# Fitting an antibody to a DUF6881 protein

A tryptophan on a strand marks this site, with hydrophobic neighbours and many acidic side chains around it. The target is a DUF6881 domain-containing protein from Pseudomonadota, and the binder is an antibody Fv.

Target: MEYIDVEWLHQDSNEPVRLVSELDHRRYEIRKLEFFSGGKVGFASQDRNSPGTELGNAEVPSLTEINESLEFNGISISSQTFEILWAAHAVPAA

Starting binder: VH: EVQLQQSGAELVKPGASVKLSCKASGYTFTRLIMYWVKQRPGQGPEWIGEIKPIIAYTKFNEKFKSKATLTVDKSSSTAYIQLSSLTSEDSAVYYCSSGPSGPDTGRAFYYWGQGTTLTVSS VL: DVVMTQTPKFLLVSAGDRVTITCKASQSVSNLVAWYQQKPGQSPKLLIYYASTRYTGVPDRFTGSGYGTDFTFTISAVQAEDLAVYFCQQGNSFPLTFGGGTKLEIK

Predicted structure:
Amino acid sequence: MEYIDVEWLHQDSNEPVRLVSELDHRRYEIRKLEFFSGGKVGFASQDRNSPGTELGNAEVPSLTEINESLEFNGISISSQTFEILWAAHAVPAA
Amino acid sequence: EVQLQQSGAELVKPGASVKLSCKASGYTFTRLIMYWVKQRPGQGPEWIGEIKPIIAYTKFNEKFKSKATLTVDKSSSTAYIQLSSLTSEDSAVYYCSSGPSGPDTGRAFYYWGQGTTLTVSS
Amino acid sequence: DVVMTQTPKFLLVSAGDRVTITCKASQSVSNLVAWYQQKPGQSPKLLIYYASTRYTGVPDRFTGSGYGTDFTFTISAVQAEDLAVYFCQQGNSFPLTFGGGTKLEIK
């Protein structure tokens, strides 16, 4: 498992500004958090999603490739850091 | 020089699934968004959804969320749409389209494939 | 969903005429409007984005204007090759939405 935290640099309130992902060995997302500028956080897993947040059906490129674009700033994070964020934000909605 | 080459026309029966392809060339595949669009005769286009391959970011029109699955294969620079549980309402021309991803793009559809005609007939 | 109401649905004009097509958005879309040309049997082609910016290679007879909810697309002197369906599209809000189209025919 690999864990990444990607800042998405833009001024569009309808797109997330930060994506935090758990990736399998093929670099496919198996859990994801999407953070929006207004404080909304979306989540997605294989079992459940908040509205408007989806797991990608594509291989996530390396952080080196992601960071070549001025649009993004991504880093590796620990599984413990991911689990803290997941526990805080991936709460069931009504 | 940008080209989006789509797969050929499909004639399928109701209830089946179909997978349509869109091969991109002339640009770095991960740097642009790949859109999918449905257009029925005499109607305006409908945005189905998109993938931003550089971060595998996917967004759907809720109308199509259960109908369509969007995937990409970075190694072949090819995008796919799979349409399931087909009905006559799914008969249309399906386009792939790509455009820049960045703060100054306006989410316009810059490059278009030639379209794939899907006919769902009993 | 933002509804883009495009008028007129159909225009029959002579070469050299000025054509005006409008789109009204059901809520503000800022200047995030694009216009497309779709010739018979072809895919759409981008003409204008950001309401008024011509895409590369687009002739200057094609112009766009507007902000918020009211958008206008103009062909200053129609040529025979302009026979097509024209669409507006908003890029401000998801889902992205298109107008119903205007069919332009030349006498």

Every structure and binding effect here is computed, not measured. Numbering is sequential along each chain. Binder residues carry VH or VL, and all others are the target's. Each candidate is compared with the parent sequence, the best design so far.

## 1. VL N92S and F94N

Problem: Do VL N92S and F94N, in CDR-L3, make the predicted association less stable?

Solution: Yes, it becomes less stable. VL Ser92 keeps the backbone hydrogen bond to Asn14, but VL Asn94 only grazes Asn14, whereas the phenylalanine covered both Asn14 and Glu15. Losing that cover may be the cost, though the substitutions are not separated.

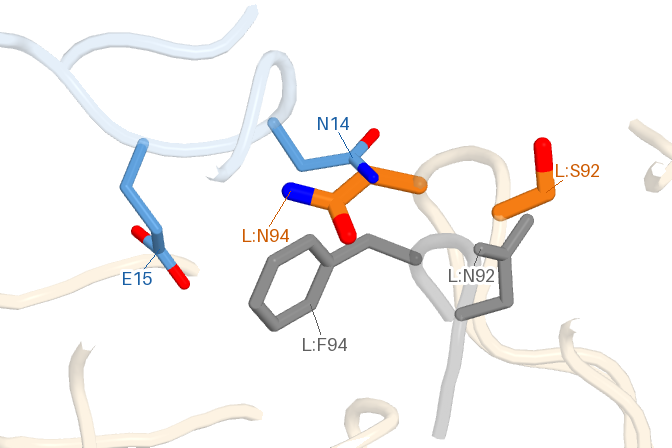
VL N92S and F94N beside Asn14 and Glu15, with old side chains gray, new ones orange and target residues blue. Here and below, any dashes link polar atoms that lie close in one sampled model; only those that persist from model to model count as bonds in the text.

## 2. VH Y57P and R107K

Problem: With VH Y57P in CDR-H2 and R107K in CDR-H3, is predicted binding better or worse?

Solution: Far worse, and the complex cannot be modelled reliably. In the parent sequence, VH Tyr57 rests against Trp8, Glu15 and Pro16 and hydrogen-bonds to Glu15, while VH Arg107 forms salt bridges with Asp12 and Glu15. Either substitution could be responsible.

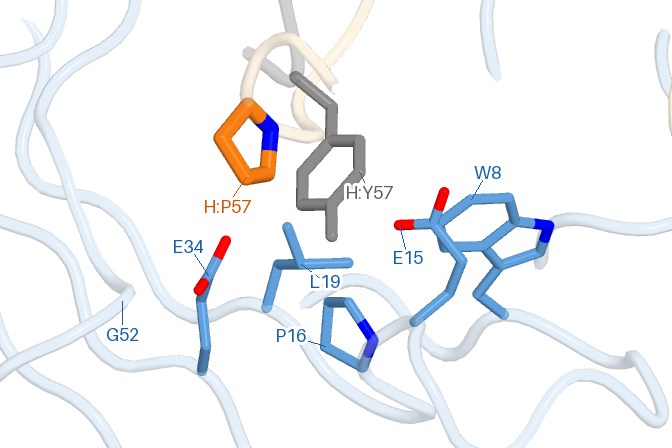
VH Y57P with Trp8, Glu15, Pro16 and Glu34.

## 3. VH K59N

Problem: Is VH K59N, in CDR-H2, predicted to bind more strongly?

Solution: No, it appears to bind more weakly. The lysine brushes Asn14 and Gly52, while asparagine makes no lasting contact, and VH Tyr57 stops leaning on Glu15. Positive charge may help near this acidic surface even without a salt bridge.

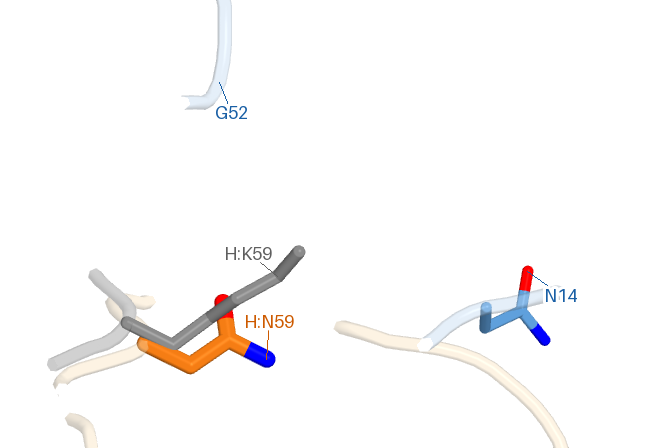
VH K59N with Asn14 and Gly52.

## 4. VH Y57Q

Problem: Might VH Y57Q be expected to bind more poorly?

Solution: No; binding should be similar. Glutamine trades the tyrosine's contacts for a hydrogen bond to Glu34. VH Lys52 leaves Glu71 and Phe72 and, along with VH Lys59, pairs with Glu15. The new polar contacts may offset the lost packing.

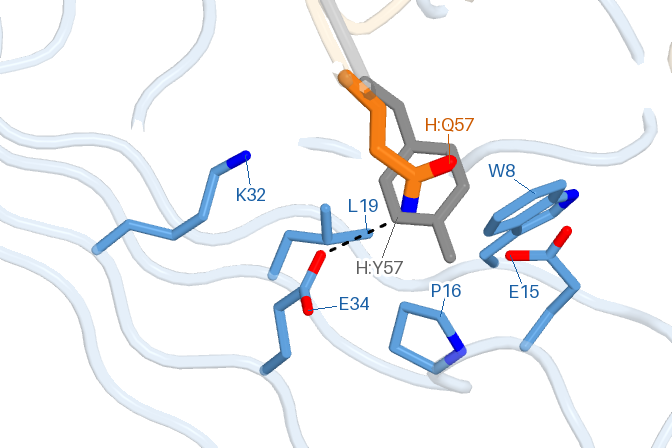
VH Y57Q with Trp8, Glu15, Pro16 and Glu34.

## 5. VL S93Q

Problem: Does VL S93Q, in CDR-L3, destabilize the modelled complex?

Solution: No, predicted stability is about the same. Serine only skims Asn14 and glutamine finds no steady partner, so little seems to be at stake.

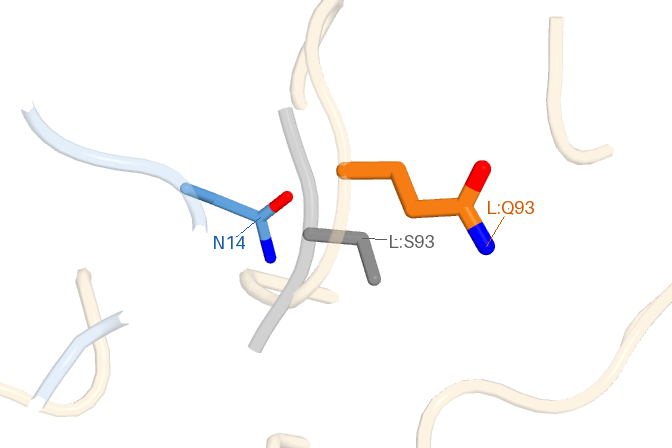
VL S93Q beside Asn14.

## 6. VH P53I and G102S

Problem: Is a candidate with VH P53I in CDR-H2 and G102S in CDR-H3 predicted to bind better or worse?

Solution: Better, and it becomes the parent sequence. VH Ile53, like the proline, stays marginal near Pro61. VH Ser102 turns a glancing contact with Glu71 into a backbone hydrogen bond. VH Arg31 gains a salt bridge to Glu68, and VH Lys52 switches from Glu71 to Glu15. The interface rearranges, and neither substitution can be credited alone.

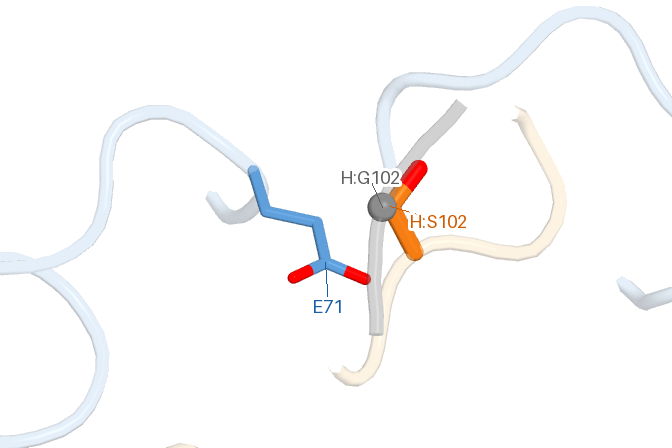
VH G102S beside Glu71.

## 7. VL S93Q

Problem: On this parent sequence, is VL S93Q predicted to strengthen binding?

Solution: No, it appears comparable. Both side chains just brush Asn14. VH Arg31 gains a hydrogen bond to the Glu65 backbone, without evident benefit.

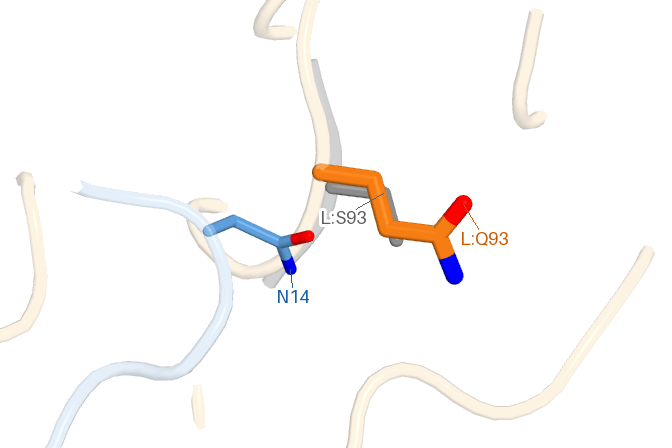
VL S93Q with Asn14.

## 8. VH K59R and P103D

Problem: Might VH K59R with P103D, in CDR-H3, bind more poorly?

Solution: Yes, poorer binding is expected. VH Arg59 improves on the lysine's faint contacts, bonding to Glu15 and the Asn14 backbone. However, VH Pro103 nestles against Trp8, His10, Asp12 and Glu15, and aspartate holds none of them. An acid plausibly suits that acidic patch badly, although its effect is not isolated.

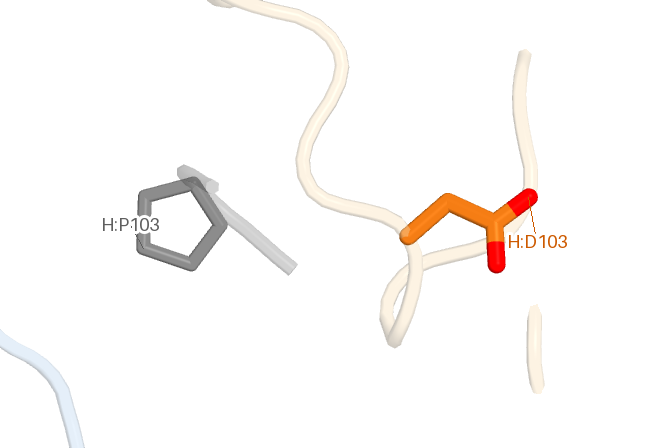
VH P103D, with the old binder laid onto the new pose and no target residue near enough to draw.

## 9. VH Y57F

Problem: Does VH Y57F make the predicted association less stable?

Solution: Yes, stability drops. The ring still lies against Trp8, Pro16 and Leu19 and now meets Glu34, but without the hydroxyl it cannot hydrogen-bond to Glu15. Given the tolerance for glutamine, a polar tip seems to matter more than a ring.

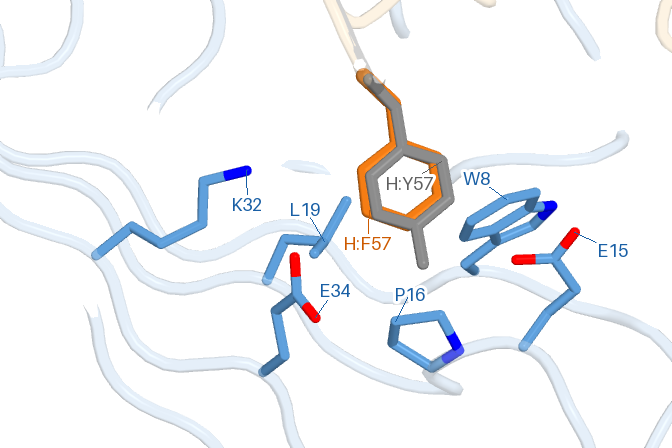
VH Y57F with Trp8, Glu15, Pro16, Leu19 and Glu34.

## 10. VL F94L

Problem: Does VL F94L bind better or worse in the prediction?

Solution: Neither, it is about the same. Leucine trades the ring's packing against Asn14 and Glu15 for a light touch on Glu15, while VH Ile55 gains contact with Ile66. The ring appears dispensable, so its loss alone may not explain candidate 1.

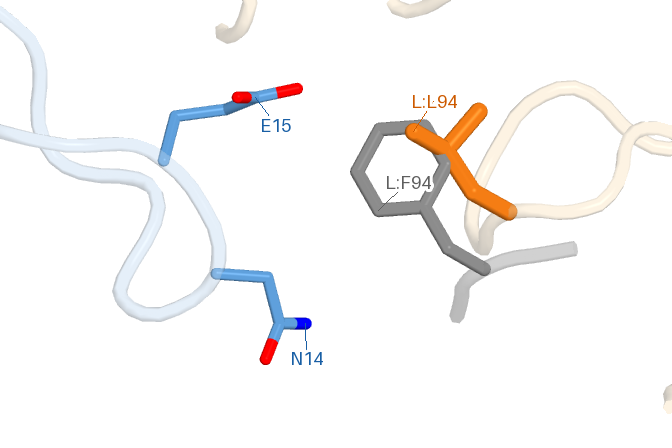
VL F94L with Asn14 and Glu15.

## 11. VH I53Q and T58N

Problem: Are VH I53Q and T58N, both in CDR-H2, predicted to strengthen binding?

Solution: No, binding appears comparable. VH Gln53 remains peripheral, near Glu59 and Pro61. VH Asn58 hydrogen-bonds to the backbone of Asn57, which threonine only grazed. An extra bond at the rim need not bring a net gain.

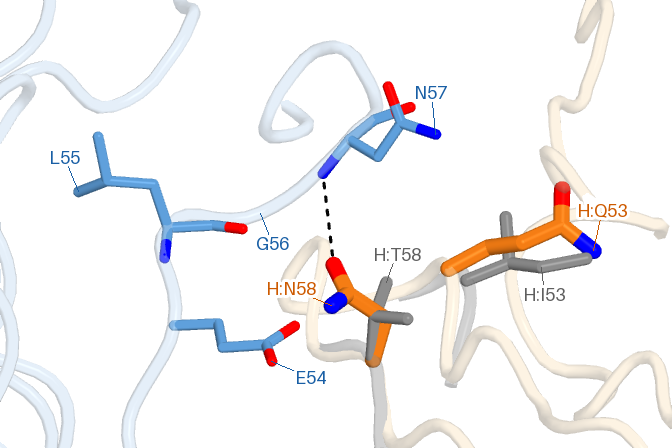
VH T58N and I53Q with Glu54, Leu55, Gly56 and Asn57.

## 12. VH K52R

Problem: Might VH K52R, in CDR-H2, be expected to bind more poorly?

Solution: No; it should bind better, and it becomes the parent sequence. Like lysine, arginine lies against Trp8 and forms a salt bridge with Glu15. Its flat, charged guanidinium group may fit both partners better, though the contacts alone do not establish this. VH Tyr57 shifts its hydrogen bond from Glu15 to Glu34.

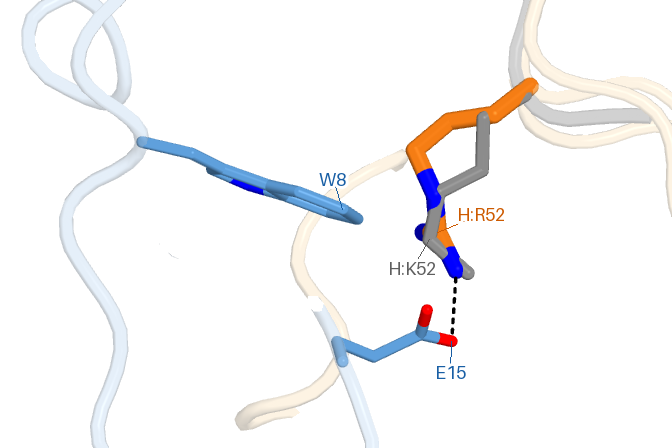
VH K52R with Trp8 and Glu15.

## 13. VH Y57K

Problem: Does VH Y57K make the modelled association less stable?

Solution: No, it becomes more stable in the prediction, and the substitution is carried forward. Lysine gives up Trp8, keeps Pro16 and replaces the hydrogen bond to Glu34 with a salt bridge. This fits the earlier variants: the position seems to favor a side chain that can bond to a glutamate.

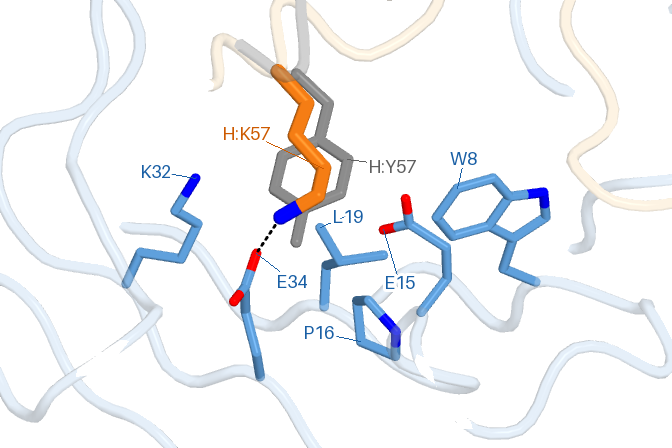
VH Y57K with Trp8, Glu15, Pro16 and Glu34.

## 14. VH I55V

Problem: Is predicted binding better or worse with VH I55V, in CDR-H2?

Solution: Neither, it is about the same. Isoleucine reaches Trp8, Leu19 and Phe72, and the shorter valine keeps only Phe72. The contacts do not explain why this costs so little.

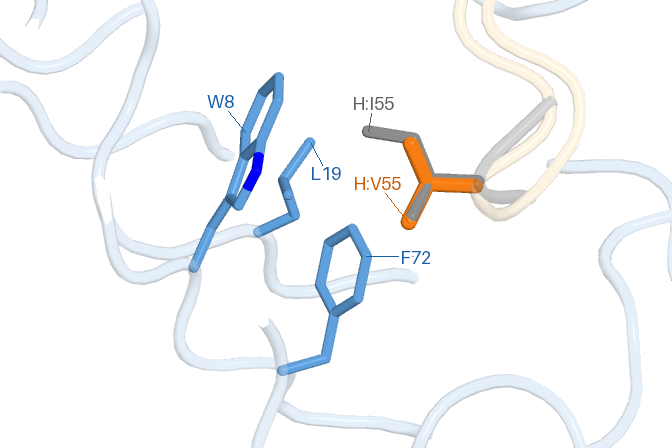
VH I55V with Trp8, Leu19 and Phe72.

## 15. VH R31M and I54Y

Problem: Is VH R31M in CDR-H1, with I54Y in CDR-H2, predicted to bind more strongly?

Solution: No, it appears to bind far more weakly. Methionine loses the arginine's salt bridge to Glu68 and hydrogen bond to the Glu65 backbone. VH Tyr54 keeps Glu65, Ile66 and Phe72 but swaps Pro61 for Ser69, and VH Thr30 releases Glu65. Lost charge, added bulk or both may loosen the grip on this helix.

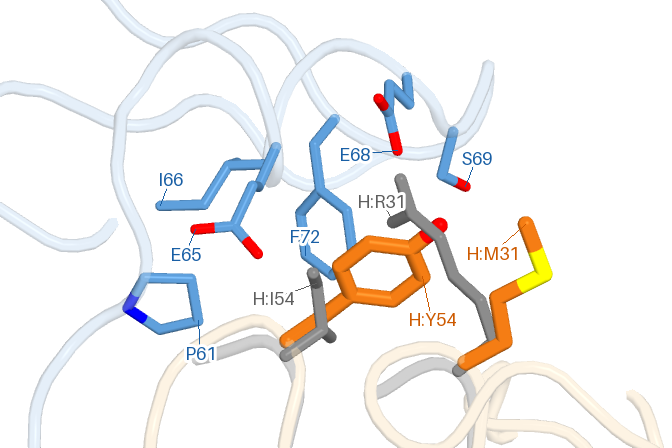
VH I54Y and R31M with Pro61, Glu65, Ile66, Glu68, Ser69 and Phe72.

## What this target wants

The best design is candidate 13, carrying VH K52R, P53I, Y57K and G102S. It is predicted to bind far better than the start, with a confidently modelled interface.

Final binder: VH: EVQLQQSGAELVKPGASVKLSCKASGYTFTRLIMYWVKQRPGQGPEWIGEIRIIIAKTKFNEKFKSKATLTVDKSSSTAYIQLSSLTSEDSAVYYCSSGPSSPDTGRAFYYWGQGTTLTVSS VL: DVVMTQTPKFLLVSAGDRVTITCKASQSVSNLVAWYQQKPGQSPKLLIYYASTRYTGVPDRFTGSGYGTDFTFTISAVQAEDLAVYFCQQGNSFPLTFGGGTKLEIK

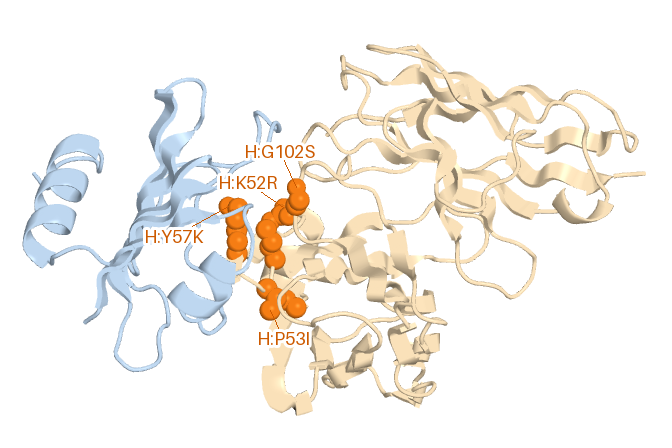
The final complex, with the target pale blue, the binder pale orange and side chains that differ from the start as orange spheres.

The predictions favor positive charges facing the target's acids. The clearest evidence is for VH Arg52, against Trp8 and Glu15, and VH Lys57, against Glu34. The model also pairs VH Arg31 with Glu68, VH Arg107 with Asp12 and Glu15, and framework VH Lys65 and Lys74 with Glu54 and Glu65.

Between these charges, the favored designs keep compact nonpolar side chains: VH Ile54 against Ile66 and Phe72, isoleucine or valine at VH 55, and VH Pro103 against Trp8 and His10. VL 93 tolerates glutamine, and VL 94 tolerates leucine.

The predictions disfavor phenylalanine at VH 57 and asparagine at VH 59. On evidence from paired substitutions only, they also caution against VH Pro57 with Lys107, VH Arg59 with Asp103, VH Met31 with Tyr54, and VL Ser92 with Asn94.